A site that mixes charged side chains with exposed hydrophobic ones poses a double problem: a binder must cover the nonpolar surface while compensating the polar groups it strips of water. This peptidase from Methylophaga presented such a site to an antibody Fv, with lysines and glutamates lying among alanine, tyrosine and leucines.

Target sequence: MKKPLNAILQGLGLLMMTAFISGPVVADDVSHSEARMLRESGKILPLETIIEKAKAYRKGEVIDTELERDDGMLVYEIEILDEQGRVWELEFDATNGDLLELELDD

Starting Fv: VH: EVQLVESGGGLVQPGRSLRLSCTASGFTLSSYRMDWVRQAPGKGLEWVAEILLVRGKIHTEYAESVKGRFTISRDDSKSIVYLQMNSLRTEDTALYYCTRRDVDVTPDGSLFGMDVWGKGTTVTVSS VL: DIQMTQSPSSVSASVGDRVTITCRASQSVESFLNWYQQKPGKAPKLLIYKASSLQSGVPSRFSGSGSGTDFTLTISSLQPEDFASYFCQQPYGGPVTFGGGTKVEME

Predicted structure:
Amino acid sequence: MKKPLNAILQGLGLLMMTAFISGPVVADDVSHSEARMLRESGKILPLETIIEKAKAYRKGEVIDTELERDDGMLVYEIEILDEQGRVWELEFDATNGDLLELELDD
Amino acid sequence: EVQLVESGGGLVQPGRSLRLSCTASGFTLSSYRMDWVRQAPGKGLEWVAEILLVRGKIHTEYAESVKGRFTISRDDSKSIVYLQMNSLRTEDTALYYCTRRDVDVTPDGSLFGMDVWGKGTTVTVSS
Amino acid sequence: DIQMTQSPSSVSASVGDRVTITCRASQSVESFLNWYQQKPGKAPKLLIYKASSLQSGVPSRFSGSGSGTDFTLTISSLQPEDFASYFCQQPYGGPVTFGGGTKVEME
Repeated sequence: MKKPLNAILQGLGLLMMTAFISGPVVADDVSHSEARMLRESGKILPLETIIEKAKAYRKGEVIDTELERDDGMLVYEIEILDEQGRVWELEFDATNGDLLELELDD
Repeated sequence: EVQLVESGGGLVQPGRSLRLSCTASGFTLSSYRMDWVRQAPGKGLEWVAEILLVRGKIHTEYAESVKGRFTISRDDSKSIVYLQMNSLRTEDTALYYCTRRDVDVTPDGSLFGMDVWGKGTTVTVSS
Repeated sequence: DIQMTQSPSSVSASVGDRVTITCRASQSVESFLNWYQQKPGKAPKLLIYKASSLQSGVPSRFSGSGSGTDFTLTISSLQPEDFASYFCQQPYGGPVTFGGGTKVEME
């Protein structure tokens, strides 16, 4: 006697879709070619100028520099290693050089 | 006209307090780092304190000689910088200047030069 | 803290003289070095910023040079209004420090 196996999908499983909404990362790196074009057109300040400004806020060695787009604003991000081995994060408006953030980056 | 005007100096006994005010005009106070610098009679210049506003966050630094006794603060709506001086000592006797530290990176700016000074207010701490 | 050592502490000079004032930092301040002039009874006045940049309205007889730890202020031809005290200053991170000053006085 062969019984046909009817797999009736029992139970509309209560599909509890917990959507984890992580806010999107709004900051994106600017490509090297776009960064050069922006600097050459004068739309943003030279990186060297921003580095000088950052060092005047925090003495140390610049260990990282990035140009990012954050909510449509162009931002230079500068990391400075101080003499105590601490890393400081400074953010500048790339168009006018305003200091936007000064934080100890742990 | 860009100006800084200090007030609140005077003669006080050791251990007393004074509050200095610096009224700024002709520029937006919140856009600049502000400092107090003092000069004892016949002596050189001594930095006292700085205050910087970054997106609503206040950053302050103090000379070791005044740390714990002096407090720098600001009221941007009134364009005033304050120096609260507590537990005054005879060595705090000086002419106190308010200064603006330029943050402009353009060719006409003097990056972190103290480009505007008030005339100062005298503090004398004597028995 | 970065200590700033100025020399000489005073100099006697005549109108027309070349005057040179030196400033030495205890550690590198790169090019972050300012010069101020102070006349008796007056507030300091910014002359030079970033070692060699002349502040607007300052006569071209004033010049600054140096980087790292050794800096010089030069007055190429001293004028009567240049008899004053001169201070170097580093704004480079941490506590701001001034040199002890140099008094330029009439011989």

All structures and outcomes were computed, and none was confirmed by experiment. Each mutant was compared with the reference, the best design up to that point. Antibody residues are marked VH or VL and numbered sequentially along each chain; unmarked residues belong to the target.

VL Gly93Glu placed an acid in CDR-L3, where glycine had only grazed Lys59. Predicted affinity fell sharply, and the mutant could not be placed reliably on the target. The loop may have needed the small size or backbone freedom of glycine.

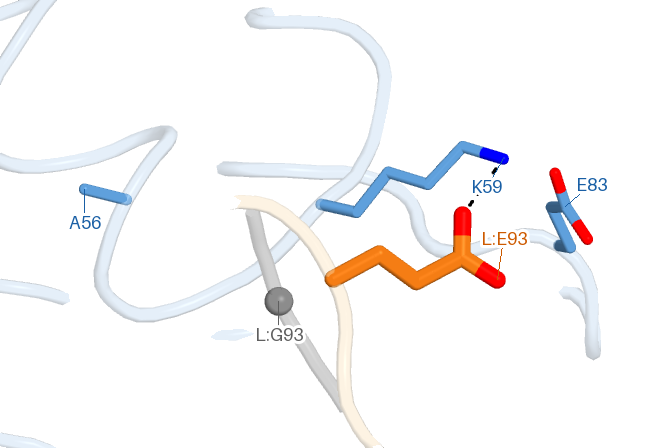
VL Gly93Glu with Ala56, Lys59 and Glu83, showing the old residue in gray, the new in orange and the target in blue. In every panel, a dashed line is a polar contact in that particular model; only those that persist from model to model count as bonds in the text.

VH Arg33Tyr and VH Leu52Ala together replaced residues that lay against Tyr57. Modelled binding trailed far behind that of the reference. No dependable arrangement emerged, perhaps because the packing around Tyr57 was disrupted, although neither edit could be blamed individually.

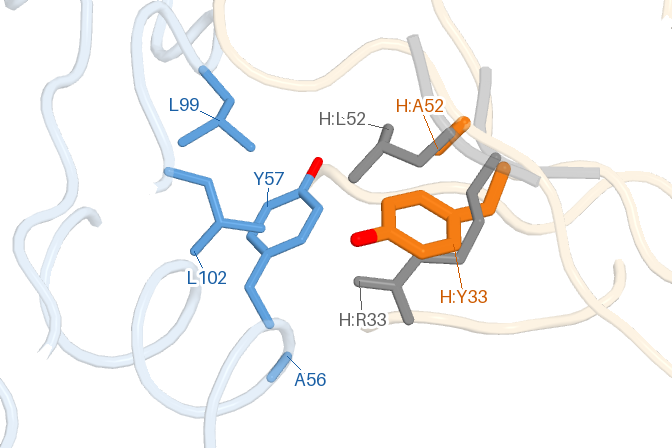
VH Arg33Tyr and VH Leu52Ala, superimposed on the reference pose, with Ala56, Tyr57, Leu99 and Leu102.

VH Val103Tyr enlarged a CDR-H3 residue that made a backbone hydrogen bond to Lys53. The computed association seemed to hold, and the reference was retained. Tyrosine merely brushed Lys53 and Asp98, suggesting that extra bulk was tolerated but found little use.

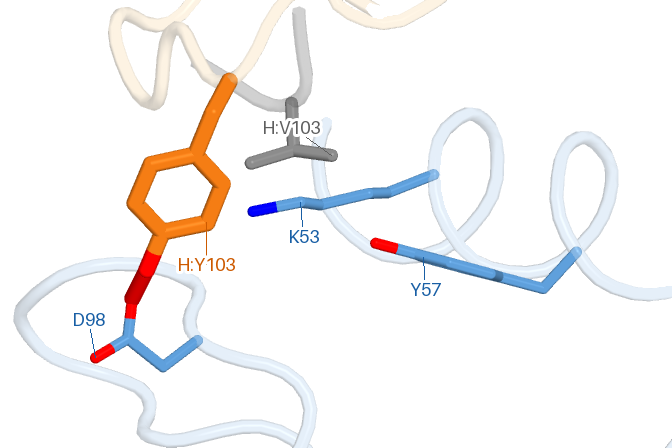
VH Val103Tyr with Lys53, Tyr57 and Asp98.

VL Tyr92Phe removed the hydroxyl from a ring resting on Lys55 and Lys59. The prediction marked this mutant as probably a worse binder. Phenylalanine kept those contacts and added Ala56, so the hydroxyl presumably offered something that ring packing could not replace.

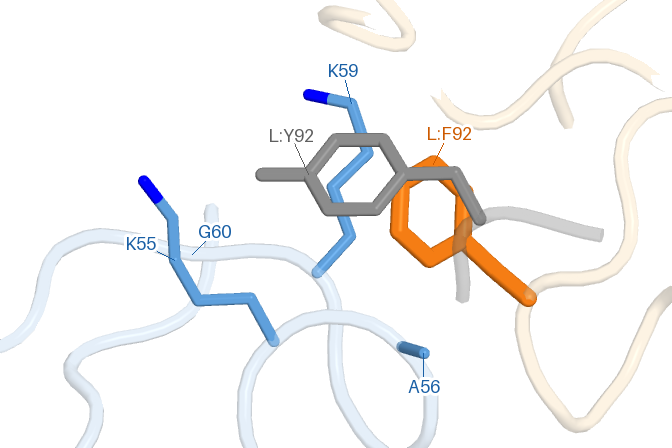
VL Tyr92Phe with Lys55, Ala56, Lys59 and Gly60.

VH Asp115Val removed a charge from a CDR-H3 position with no persistent target contact. Predicted affinity rose, and the mutant became the reference. Valine also stayed off the target, but VL Gly93 gained backbone hydrogen bonds with Lys55 and Lys59, while VL Gln27 switched its hydrogen bond from Lys59 to Glu83. The benefit was probably indirect, arising from how the loops were seated.

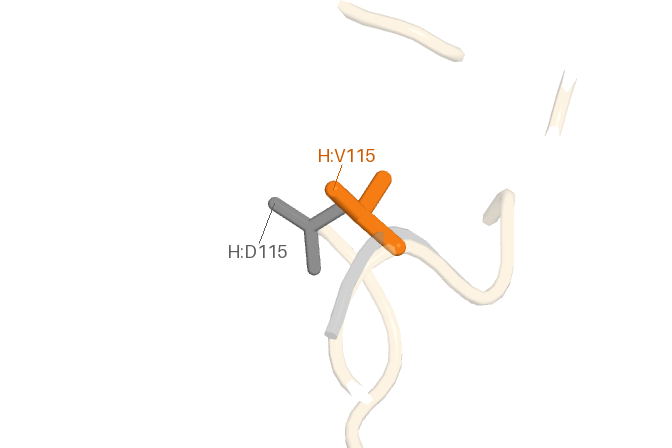
VH Asp115Val, with no target residue near enough to be drawn.

VH Arg33Met replaced a CDR-H1 arginine that now hydrogen-bonded to the Ala56 backbone as well as touching Tyr57. Modelled binding fell short of the reference. Methionine preserved the packing without the bond, and the backbone bonding of VL Gly93 shifted from Lys55 and Lys59 to Ala56. The polar tip of arginine therefore appeared to matter.

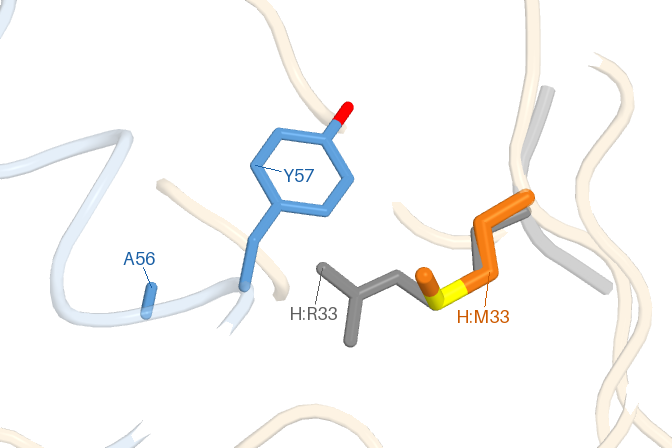
VH Arg33Met with Ala56 and Tyr57.

VH His59Met was combined with VH Val105Trp. The histidine had contacted Leu102 and hydrogen-bonded to its backbone, while the valine had lain against Lys53, Asn96 and Gly97. The computed association seemed to deteriorate greatly. Methionine kept only the packing, whereas tryptophan added Leu45 and a hydrogen bond to the Asn96 backbone. Either the lost histidine bond or the bulk of tryptophan could have been responsible.

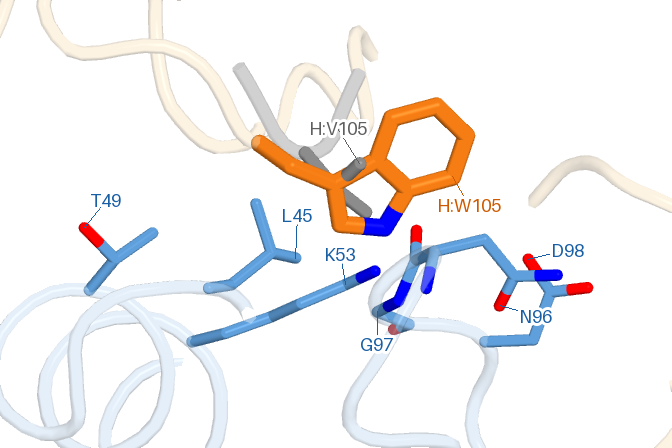
VH Val105Trp with Leu45, Thr49, Lys53, Asn96, Gly97 and Asp98.

VH Arg55Met neutralized a CDR-H2 residue that leaned on Leu100. Predicted affinity dropped steeply. Methionine still reached Leu100, but hydrogen bonds disappeared between VH His59 and Leu102, VL Gln27 and Glu83, and VL Gly93 and Lys55. A positive charge near the target's acidic strand may have helped to orient the whole Fv.

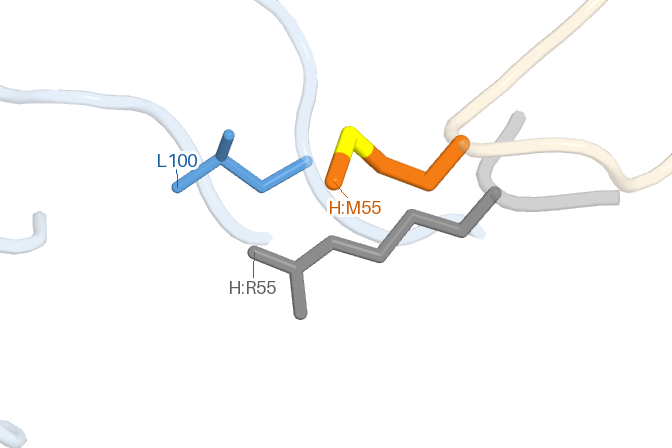
VH Arg55Met with Leu100.

VH Phe112Leu removed a CDR-H3 ring that spanned Lys53, Ala56 and Tyr57. Modelled binding was weaker than that of the reference. Leucine reached only Ala56, and VL Gln27 and VL Gly93 lost their hydrogen bonds to the target. Despite gains elsewhere, the smaller side chain apparently covered too little of the helix.

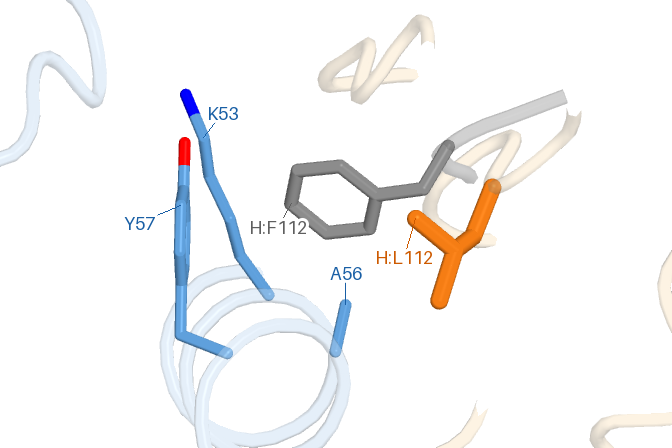
VH Phe112Leu with Lys53, Ala56 and Tyr57.

VH Lys57Gln exchanged a lysine in marginal contact with Glu103 for a neutral amide. The computed association seemed unchanged, and the edit was not kept. Glutamine only skimmed Leu102, as might be expected at a peripheral position.

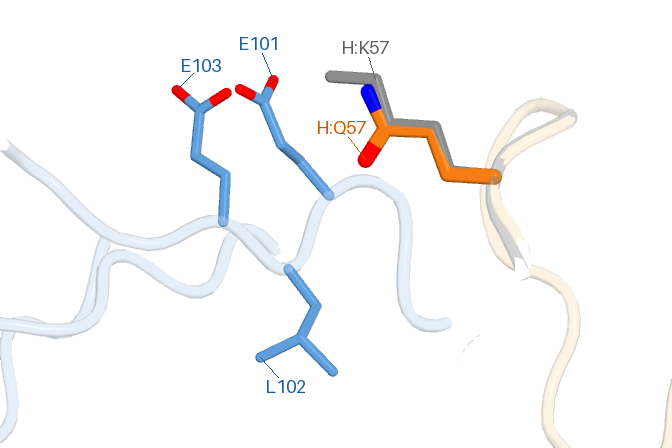
VH Lys57Gln with Glu101, Leu102 and Glu103.

VH Val103Asp introduced a carboxylate where valine made its backbone hydrogen bond to Lys53. Predicted affinity went up, and this edit joined VH Asp115Val in the reference. Aspartate kept that bond and added another to Tyr57, while VH Arg55 gained a salt bridge with Glu101. A short acceptor probably suited the Tyr57 hydroxyl better than either valine or tyrosine had.

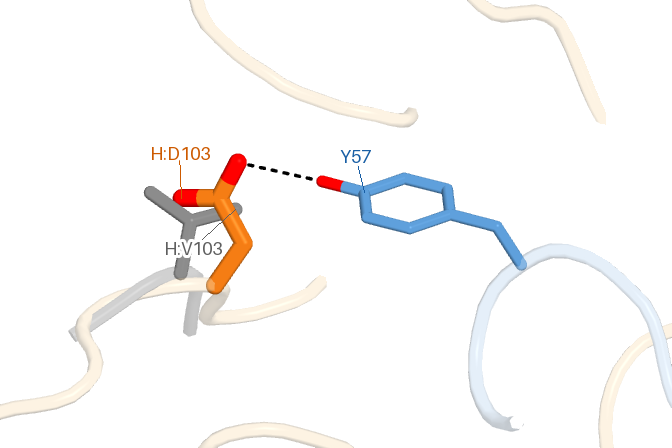
VH Val103Asp with Tyr57.

VL Gln55Leu and VL Pro91Asn changed, respectively, a residue without lasting target contact and one that just reached Ala56. Modelled binding surpassed that of the reference, and both edits were carried forward. Neither new residue engaged the target more closely, but VH Pro107 met Leu45 and VL Tyr92 hydrogen-bonded to the Gly60 backbone, while VL Gly93 lost its bond with Lys59. A loop adjustment was plausible, though it could not be assigned to either edit.

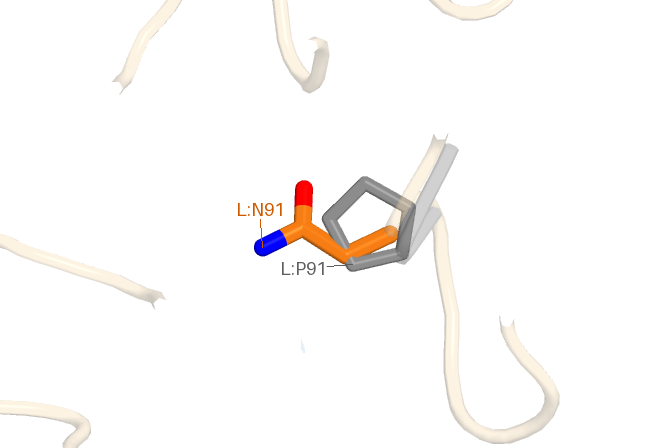
VL Pro91Asn, with no target residue close enough to be shown.

VH Arg33Met was then paired with the reversion VH Asp103Val. Both old residues lay against Tyr57; arginine hydrogen-bonded to the Ala56 backbone, and aspartate to Tyr57 and Lys53. The computed association seemed to weaken. The packing and the backbone bond to Lys53 survived, but the bonds to Ala56 and Tyr57 did not. As the single edits had suggested, nonpolar contact seemed an incomplete substitute at these positions.

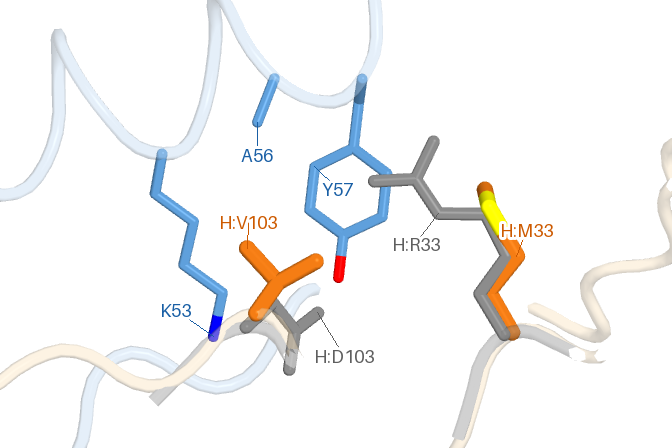
VH Asp103Val and VH Arg33Met with Lys53, Ala56 and Tyr57.

VL Phe32Asp put a small acid in place of a CDR-L1 ring covering Glu52, Lys55 and Ala56. The mutant was predicted to be, in all likelihood, a much worse binder, and no trustworthy pose was found. Aspartate probably sacrificed the packing surface while bringing a like charge close to Glu52.

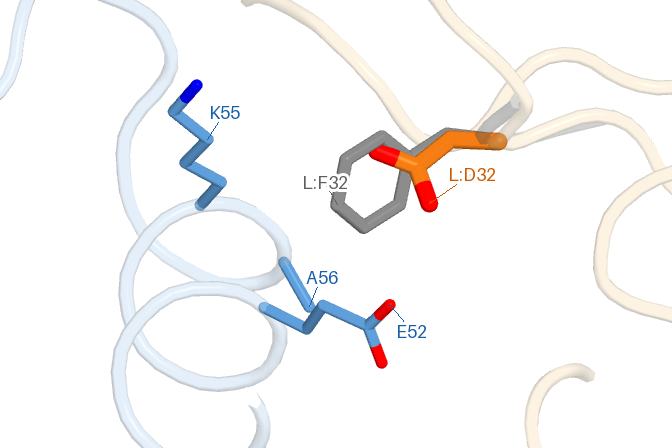
VL Phe32Asp, superimposed on the reference pose, with Glu52, Lys55 and Ala56.

VL Gly94Pro altered a CDR-L3 residue whose backbone hydrogen-bonded to that of Tyr57. Predicted affinity went down. Proline made only glancing contact with Tyr57, Arg58 and Lys59, and VH Asp103 lost its backbone bond to Lys53. Proline lacks an amide hydrogen and restricts the main chain, either of which could have prevented the original pairing.

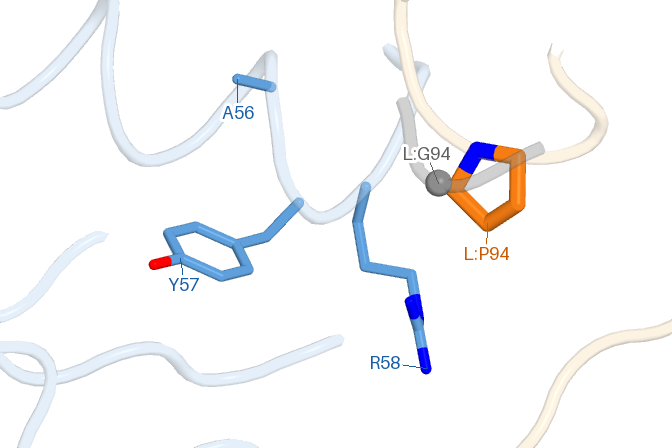
VL Gly94Pro with Ala56, Tyr57 and Arg58.

The best design overall carried VH Val103Asp, VH Asp115Val, VL Gln55Leu and VL Pro91Asn. Its interface was modelled with confidence, and its predicted binding was far better than that of the starting Fv.

Final Fv: VH: EVQLVESGGGLVQPGRSLRLSCTASGFTLSSYRMDWVRQAPGKGLEWVAEILLVRGKIHTEYAESVKGRFTISRDDSKSIVYLQMNSLRTEDTALYYCTRRDDDVTPDGSLFGMVVWGKGTTVTVSS VL: DIQMTQSPSSVSASVGDRVTITCRASQSVESFLNWYQQKPGKAPKLLIYKASSLLSGVPSRFSGSGSGTDFTLTISSLQPEDFASYFCQQNYGGPVTFGGGTKVEME

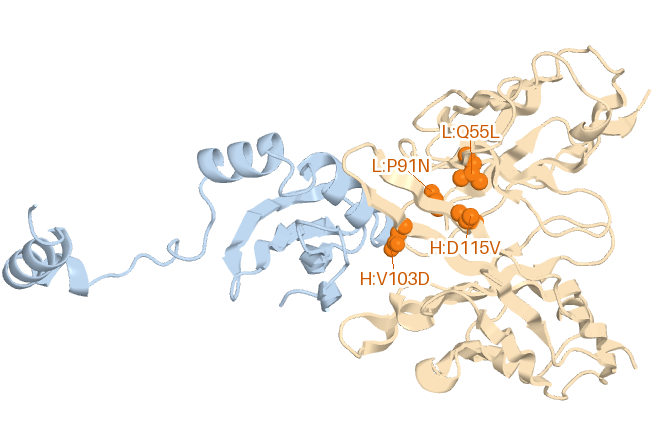
The whole final complex, with the target in pale blue, the Fv in pale orange and the side chains that differ from the start as orange spheres.

Taken together, the predictions favored aromatic cover over the target helix, supported by well-placed polar groups. VH Phe112 and VL Phe32 covered Ala56 and its charged neighbors, while VL Tyr92 rested on Lys55 and Lys59 and fared better with its hydroxyl. Around Tyr57, the preferred residues combined packing with hydrogen bonding, as VH Arg33 and VH Asp103 did. VL Gly93 and VL Gly94 paired directly with the target backbone.

Along the strand, the favored design placed VH Val54 and VH His59 against the leucines and VH Arg55 opposite Glu101; the charge of VH Lys57 seemed less important. VL Glu30 and VL Lys50 formed salt bridges with Lys55 and Glu52, respectively, although neither was tested by an edit. Positions outside the contact surface, notably VH Val115, could also improve predicted binding. The predictions disfavored shrinking the central rings, replacing the interfacial arginines with methionine, and putting glutamate at VL Gly93 or proline at VL Gly94.